Mutating a minibinder against FeoA

The starting design is a 74-residue minibinder that lays its third strand alongside a strand of FeoA from Rhodospirillum rubrum and rests a helix beside it. All structures and binding effects here are model predictions, not experimental findings.

Target sequence: MPQLSPLSAPSTAADLPRILALSRLPEGHRAVVARIRAERDLAQKLADLGLRTGCEIRVIKGSDGGPLVVGLGDGRVGLGPEMAQAILVSPLRTP

Starting design: PNPKRLMQEFEDEGFRVTLVGGVIIVRSDKINDEKAIRAIEKLYRIFKEYRKKGLLPIFDKNGRIIGVLRLKPQ

Predicted structure:
């Protein structure tokens, strides 16, 4: 099979830092939350709703003048720029 | 935009909305990304206006405003 399949495109998380602010994660990418830099009470409330260290998210819609929208299980989460910068993620390498 | 009317529109579409610290979480039995994005963008605009005044509304599990949080001393 000399020609490459559509799945051979190398634009993957390998081109991203190992850890980056969620605000810098491109649309369509998945990642694991590594840290949420928020006050303890806020971080606990977010964790109660499933947004916590270790959770998997996917960027559904990148920020383009509006909120960043990520998928979190069956939920969709809208984030302003301040929170999107405060959440550090580790990109997943599998689509 | 009237918060009560906005919440009624979301309930009519089957969305459940939670706001925590400026983070908007939308859940639905039937996931529709385009509708969820529109709902989030609409709410974000409204809450940005509250935030400019240093205020953040707090909702209960039924979507009613139960308080207003001052984000920090102004």
């Amino acid at each position: 099979m000399p020609q490459l399949s559509p799945l051979s495109a190398p634009s993957t998380a390998a081109d991203l830092p190992r850890i980056l602010a969620l605000s810098r994660l491109p649309e369509g990418h998945r990642a694991v939350v590594a840290r949420i830099r928020a006050e303890r009470d806020l971080a606990q409330k977010l964790a109660d709703l499933g947004l916590r260290t270790g959770c998997e998210i996917r960027v559904i819609k990148g920020s383009d003048g509006g909120p960043l929208v990520v998928g979190l299980g069956d939920g969709r989460v809208g984030l302003g720029p301040e929170m999107a910068q405060a959440i550090l993620v580790s990109p997943l390498r599998t689509p | 935009p009237n918060p009560k009317r906005l919440m009624q529109e979301f309930e009519d579409e089957g969305f459940r909305v939670t706001l925590v610290g400026g983070v908007i979480i939308v859940r639905s039995d039937k996931i529709n990304d385009e509708k969820a994005i529109r709902a989030i963008e609409k709410l974000y605009r409204i809450f940005k206006e509250y935030r400019k005044k240093g205020l953040l509304p707090i909702f209960d599990k039924n979507g009613r405003i139960i308080g207003v949080l001052r984000l920090k001393p102004q």

Binder I24 and V26 form backbone hydrogen bonds with target G78 and R76. On one side of this pairing, binder T18, V20, V23 and I25 cover a hydrophobic patch that includes target L46, L49, L79 and M83. On the other, the binder's helix lies over target K61, P67 and V69. Each variant is built on the running best, initially this design, and compared with it. Mutations always refer to the binder.

The first variant is V20I+V23Q+I25V+Y44F. The original residues 20, 23 and 25 cover the hydrophobic patch, while Y44 meets target G66, P67 and G80. It seems that this set is roughly inconsequential for predicted binding. The strand slips, so binder V26 now pairs with target G78 and binder S28 with target R76. I20 and V25 cover the patch, Q23 hydrogen-bonds to target E82, and F44 stays on target P67, apparently trading one workable arrangement for another.

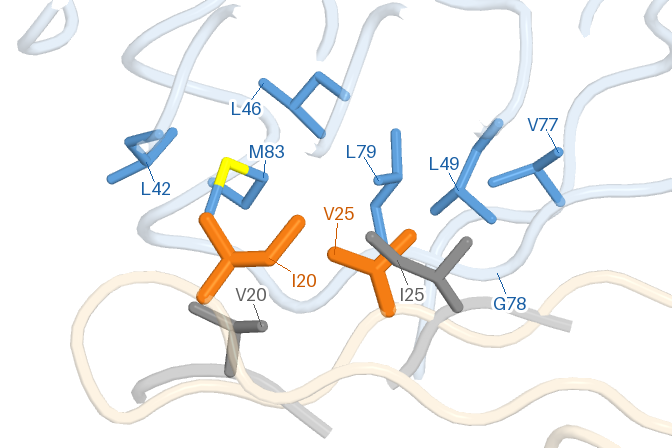
V20I and I25V near target L42, L46, L49 and M83, with the old binder laid onto the new pose, old side chains in gray, new ones in orange and target residues in blue. Dashes in these pictures mark polar contacts in a single prediction; the description keeps to bonds found in a majority of the models.

In R16P+T18V+N32D+R45K, only T18 starts with a steady contact, to target L49. Scoring suggests much poorer predicted binding. V18 only grazes that leucine, and binder R27 loses its bonds to target L49 and D74. Proline may distort the binder's second strand, though no mutation is isolated.

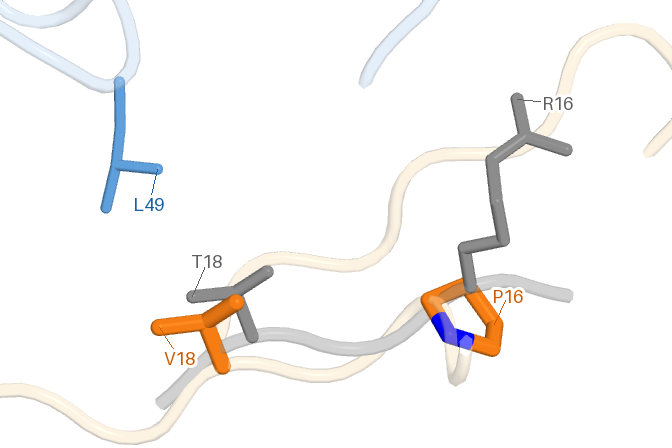
T18V and R16P with target L49.

Next comes G22V+S28T+D33K+I37V. G22 and S28 skim the target, D33 forms a salt bridge with target R76, and I37 rests against target K61 and V69. Swapped into the running best, these changes severely impair predicted binding. The model cannot place the binder reliably. One plausible cause is that lysine at 33 turns attraction to the arginine into repulsion.

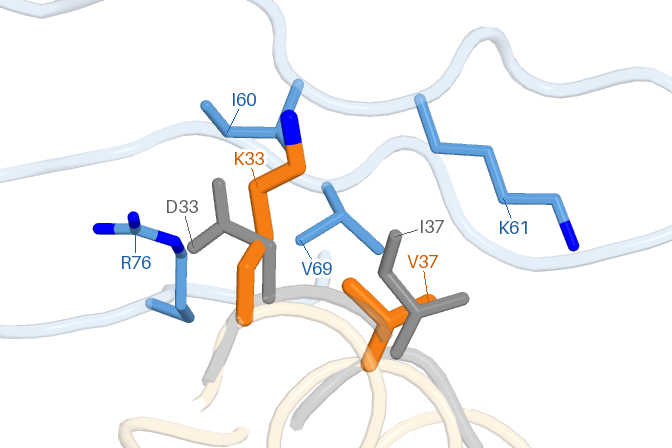
I37V and D33K with target I60, K61, V69 and R76.

G21A+I24T alters a glycine that brushes target L42 and the isoleucine paired with target G78. The computed effect is strongly unfavorable for binding. A21 settles against target L42 and T24 keeps the backbone bond, so the contacts do not explain the drop.

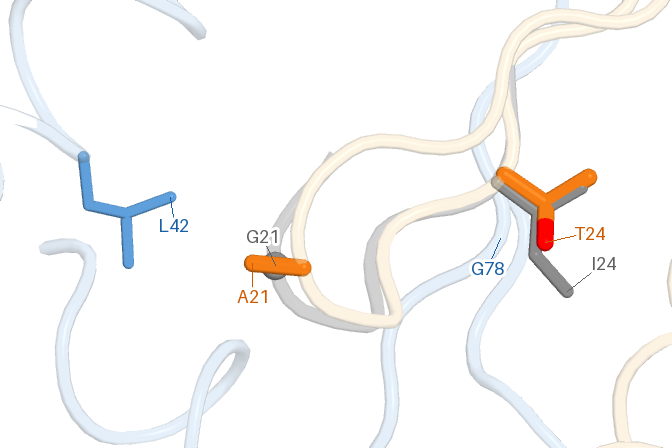
I24T and G21A with target L42 and G78.

I24L+I25V changes that same isoleucine and its neighbor, which touches target L49 and V77. The pair is predicted to hurt binding badly. No dependable pose emerges. Since I25V appeared in a tolerated set, suspicion falls on leucine at 24, which lacks the branching near the backbone that suits isoleucine to strands.

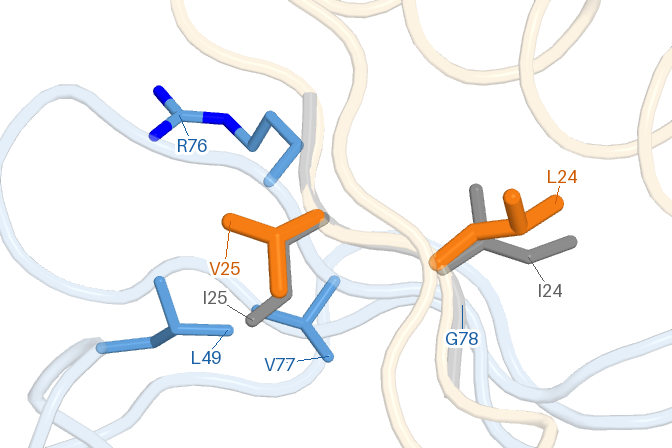
I25V and I24L with target L49, R76, V77 and G78.

R27D+I31Y+D33F+Y44I replaces R27, which bonds to target D74 and the L49 backbone, I31 and D33, which flank target R76, and Y44, over target P67. It seems that this set is highly unfavorable to modelled binding. The binder's placement becomes uncertain. Removing both salt bridges and putting an acid near target D74 could each contribute.

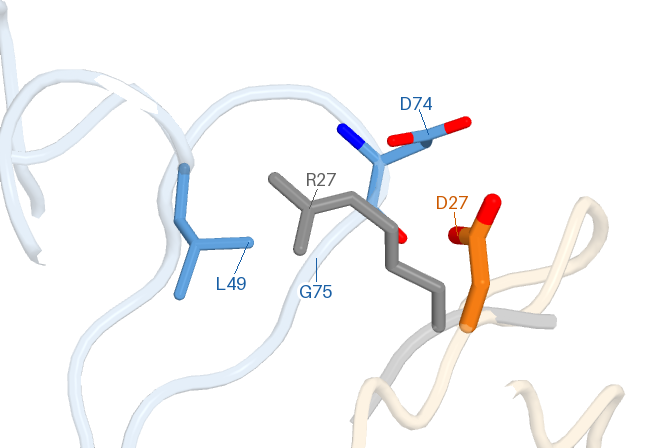
R27D near target L49, D74 and G75, with the variant laid onto the earlier design's pose.

In V26P+E41D, the valine pairs with target R76 and the glutamate forms a salt bridge with target K61. Scoring points to far poorer predicted binding. The model finds no convincing arrangement, probably because proline lacks the backbone NH used in strand pairing.

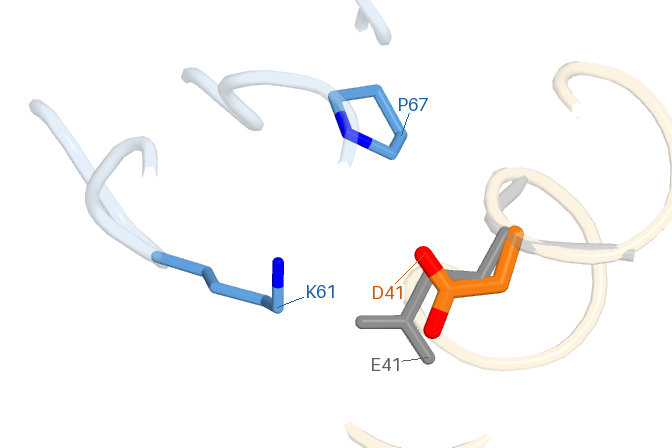
E41D with target K61 and P67.

G22S+I37L+E41D+Y44W changes the glycine near target G78 and the helix residues covering target K61, P67 and V69. Placed in the running best, it impairs predicted binding. S22 makes only glancing contact, L37 adds target I60, and W44 reaches target P81. The shorter D41 loses the salt bridge, and binder I40 leaves target V77, hinting that the helix fits less well.

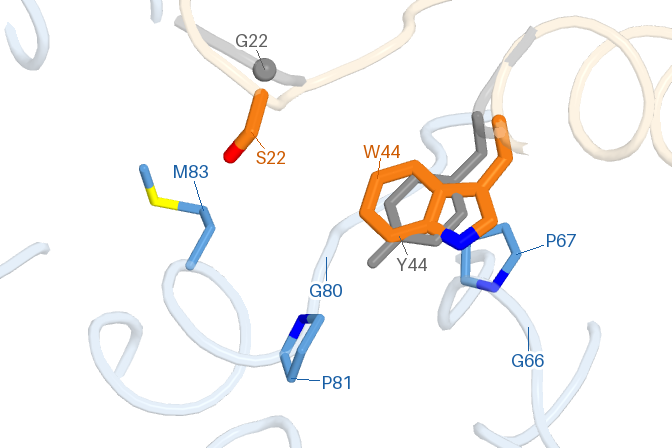
Y44W and G22S with target G66, P67, G80, P81 and M83.

M7P+G22D changes a loop methionine with no steady contact and, again, the glycine near target G78. The computed effect is strongly favorable, and this variant becomes the running best. P7 lies against target K45 and may stiffen its loop. D22 sits near the like-charged target E82, and binder R27 loses its salt bridge, so the contacts explain little of the gain.

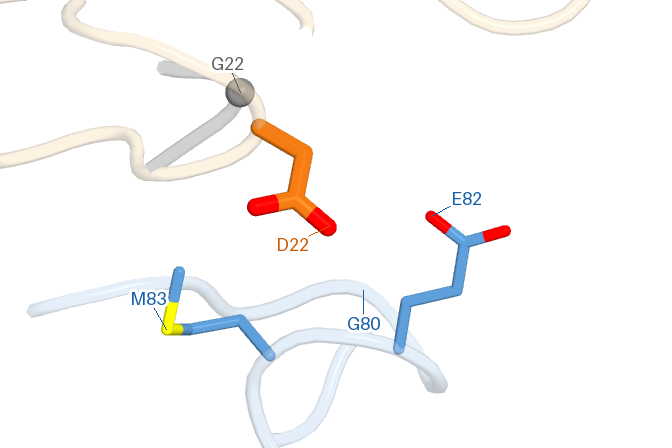
G22D with target G80, E82 and M83.

R5F+V23A replaces an arginine now bridging to target E39 and D41, and a valine touching target L46, L79 and M83. The change is about neutral for predicted binding. F5 leans on target E39 and L42, A23 scarcely reaches the patch, and binder D22 gains hydrogen bonds to the backbone of target G80 and M83. Gains and losses may cancel.

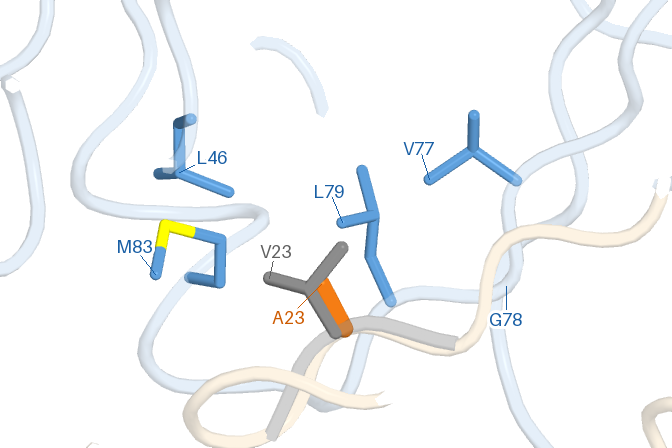
V23A with target L46, V77, G78, L79 and M83.

P7E+I24T removes the proline on target K45 and the isoleucine paired with target G78. It seems that this is very unfavorable to predicted binding. E7 finds no steady partner, while T24 keeps the backbone bond. Both variants containing I24T fall sharply, suggesting that the isoleucine supports the binder's own packing.

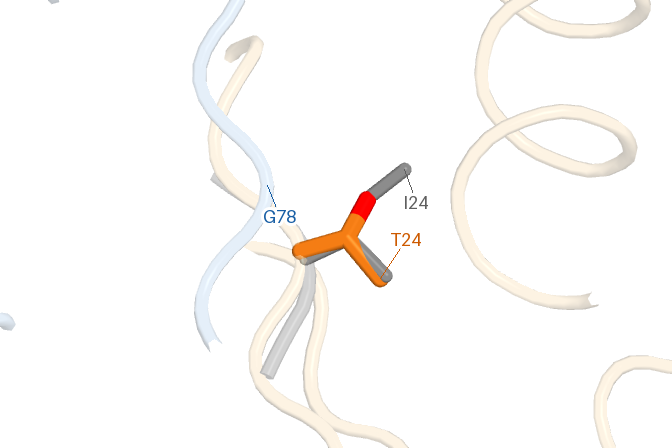
I24T with target G78.

In I31S+I40R, I31 rests on target R76, and I40 nestles among target P67, V69 and R76 through G78. Scoring suggests much weaker predicted binding. The complex is no longer modelled with confidence. Arginine at 40 would likely bury a charge in a largely nonpolar site, next to the target's own arginine.

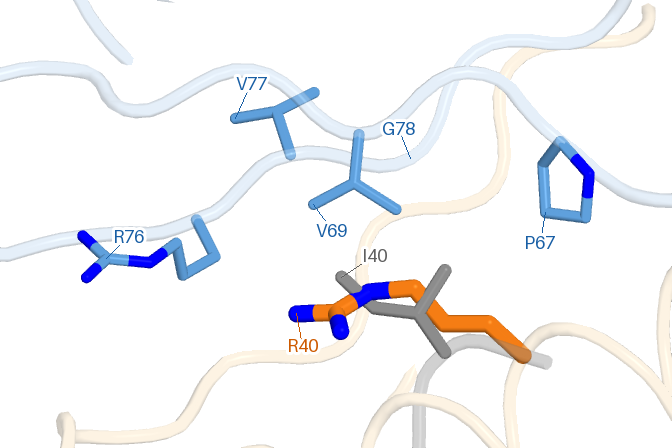
I40R with target P67, V69, R76, V77 and G78.

K4R+R5Y+G21A+F47Q changes R5, which bridges to target E39 and D41, along with residues that have no steady contact. Swapped in, the set boosts predicted binding and becomes the running best. R4 forms a salt bridge with target E82, Y5 lies on target E39 and L42, A21 also meets L42, and Q47 stays clear. Binder D22 gains hydrogen bonds to the target backbone. Extending the interface probably helps, but no mutation can take sole credit.

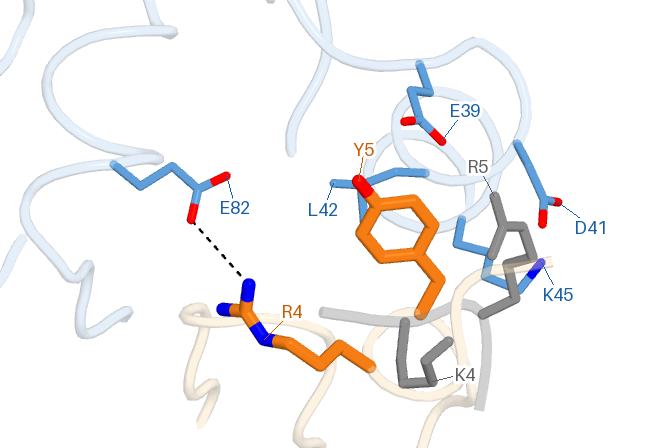
R5Y and K4R with target E39, D41, L42, K45 and E82.

I25R+V26E alters the isoleucine on target L49 and V77 and the valine paired with target R76. The computed effect on binding is strongly unfavorable. The pose moves: R25 reaches target D74, E26 loses the pairing, and binder Y5 and A21 leave target L42. A salt bridge seems a poor substitute for the strand's snug fit.

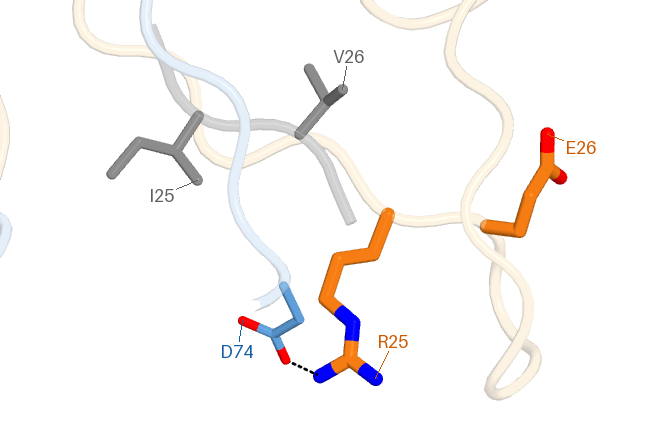
I25R and V26E near target D74, with the old binder laid onto the new pose.

V26Y+R27M changes the same valine and the arginine that hydrogen-bonds to the target L49 backbone. The change hurts predicted binding greatly. Y26 keeps the pairing, but M27 merely lies against target D74 and G75, and binder R4 loses its salt bridge. Methionine cannot replace arginine's hydrogen bond, and the bulky tyrosine may crowd its neighbors.

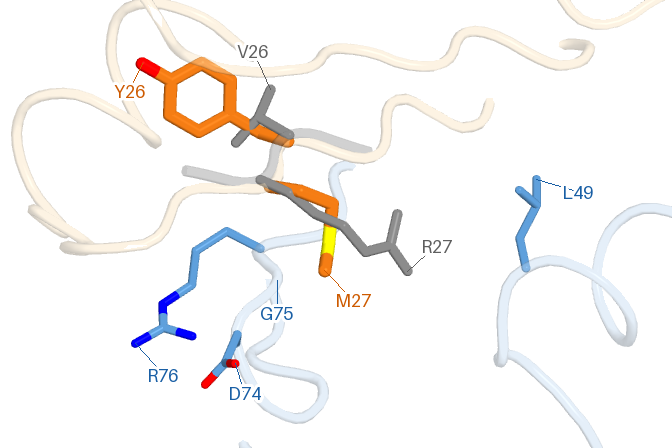
R27M and V26Y with target L49, D74, G75 and R76.

A21G+I25V trims the residues touching target L42, L49 and V77. It seems that this is largely inconsequential for predicted binding. G21 loses its contact, V25 keeps only target V77, and binder D22 gives up hydrogen bonds while binder V20 regains target K45. Position 25 apparently accepts a smaller hydrophobic residue.

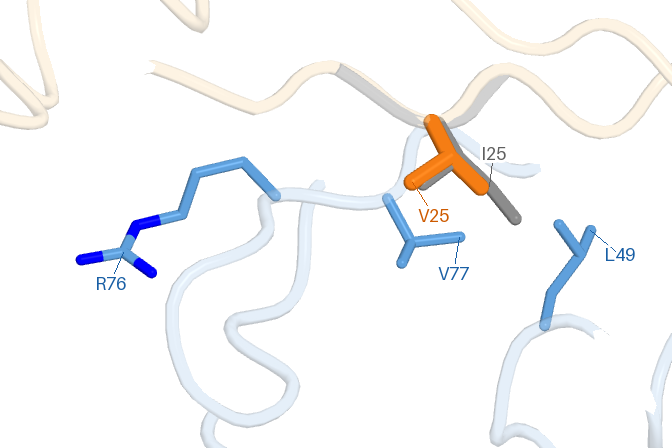
I25V with target L49, R76 and V77.

R4Y+Y5H+I24M+Y44N replaces the arginine on target E82, the tyrosines on target L42 and P67, and the isoleucine paired with target G78. Scoring suggests far poorer predicted binding. Y4 and H5 make no steady contact, binder P7 leaves target K45, and N44 keeps only target P67. M24 retains the pairing, but the detached loop and the loss of isoleucine are both plausible causes.

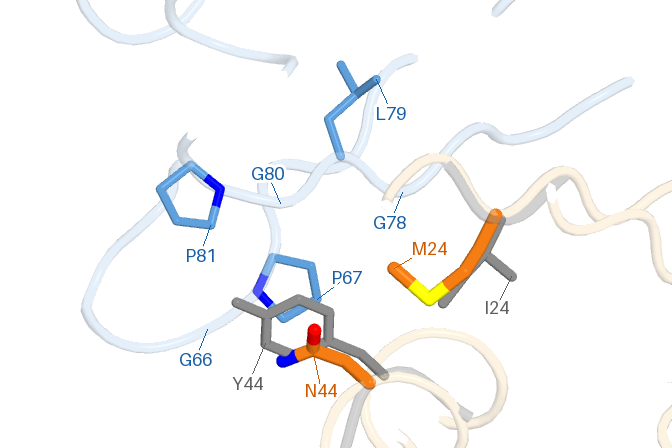
I24M and Y44N with target G66, P67 and G78 through P81.

In Y5F+D22L+I37T+E41D, Y5 covers target E39 and L42, D22 bonds to the target backbone around G80 to M83, and I37 and E41 meet target K61. Introduced together, the changes leave predicted binding about the same. F5 keeps the tyrosine's contacts, T37 holds target K61, and L22 and D41 only skim the surface. The salt bridges from binder positions 4 and 41 disappear, so they seem dispensable here, as does aspartate at 22.

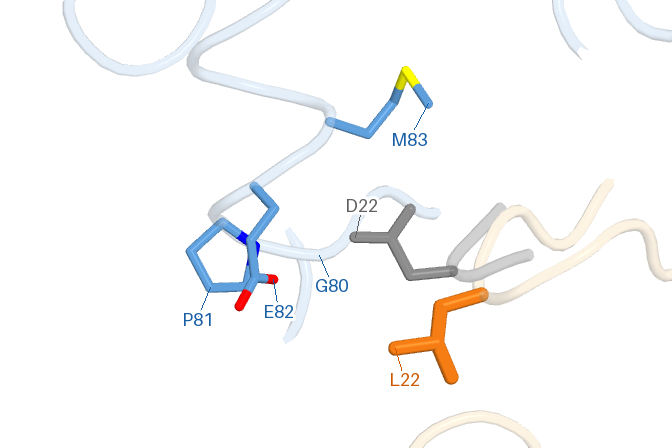
D22L with target G80, P81, E82 and M83.

Y5F+Y44D changes the tyrosine on target E39 and L42 and the one on target G66, P67 and G80. The computed effect on binding is roughly neutral. F5 again preserves the contacts, suggesting that the hydroxyl matters little. D44 touches only target P67, and a new salt bridge from binder R51 to target E82 may compensate.

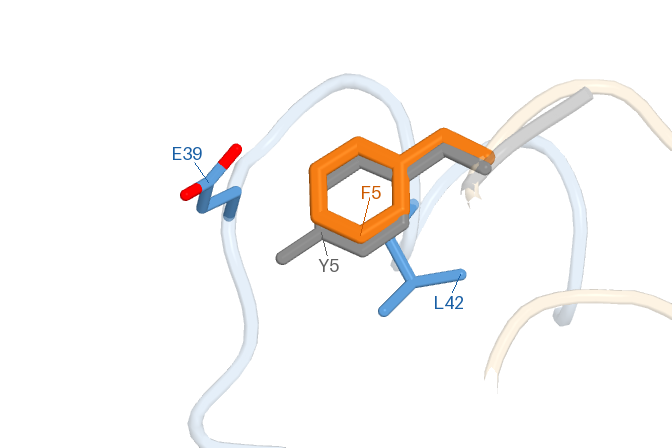
Y5F with target E39 and L42.

The overall best carries K4R+R5Y+M7P+G21A+G22D+F47Q. It has a confidently modelled interface and is predicted to bind far better than the starting design.

Final design: PNPRYLPQEFEDEGFRVTLVADVIIVRSDKINDEKAIRAIEKLYRIQKEYRKKGLLPIFDKNGRIIGVLRLKPQ

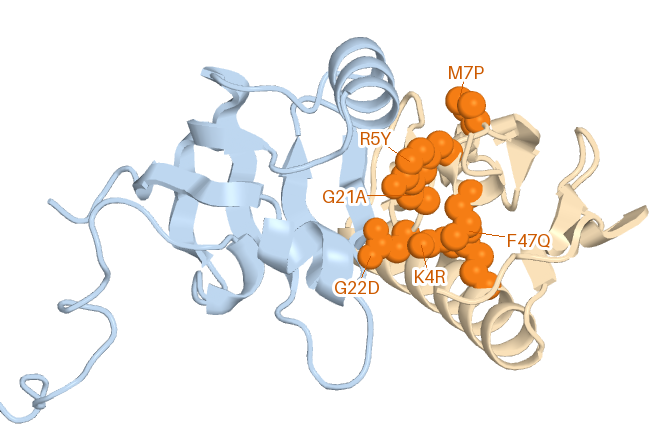
The final complex, with the target in pale blue, the binder in pale orange and side chains that differ from the start as orange spheres.

The predictions favor a binder that pairs its strand with target R76 and G78, keeping isoleucine at 24, valine at 26 and a modest hydrophobic side chain at 25. Around that strand, they favor R27 against the target L49 backbone, I31 and D33 beside target R76, and nonpolar I40 over target P67 and V69, although all of this evidence comes from combined mutations. The best designs add proline at 7 against target K45 and tyrosine or phenylalanine at 5 over target L42. Binder positions 21 to 23, 37, 41 and 44 accept some variation. The changes to avoid are proline in the strands, charge at 25, 26 or 40, loss of the acid at 33, and even conservative replacements of I24.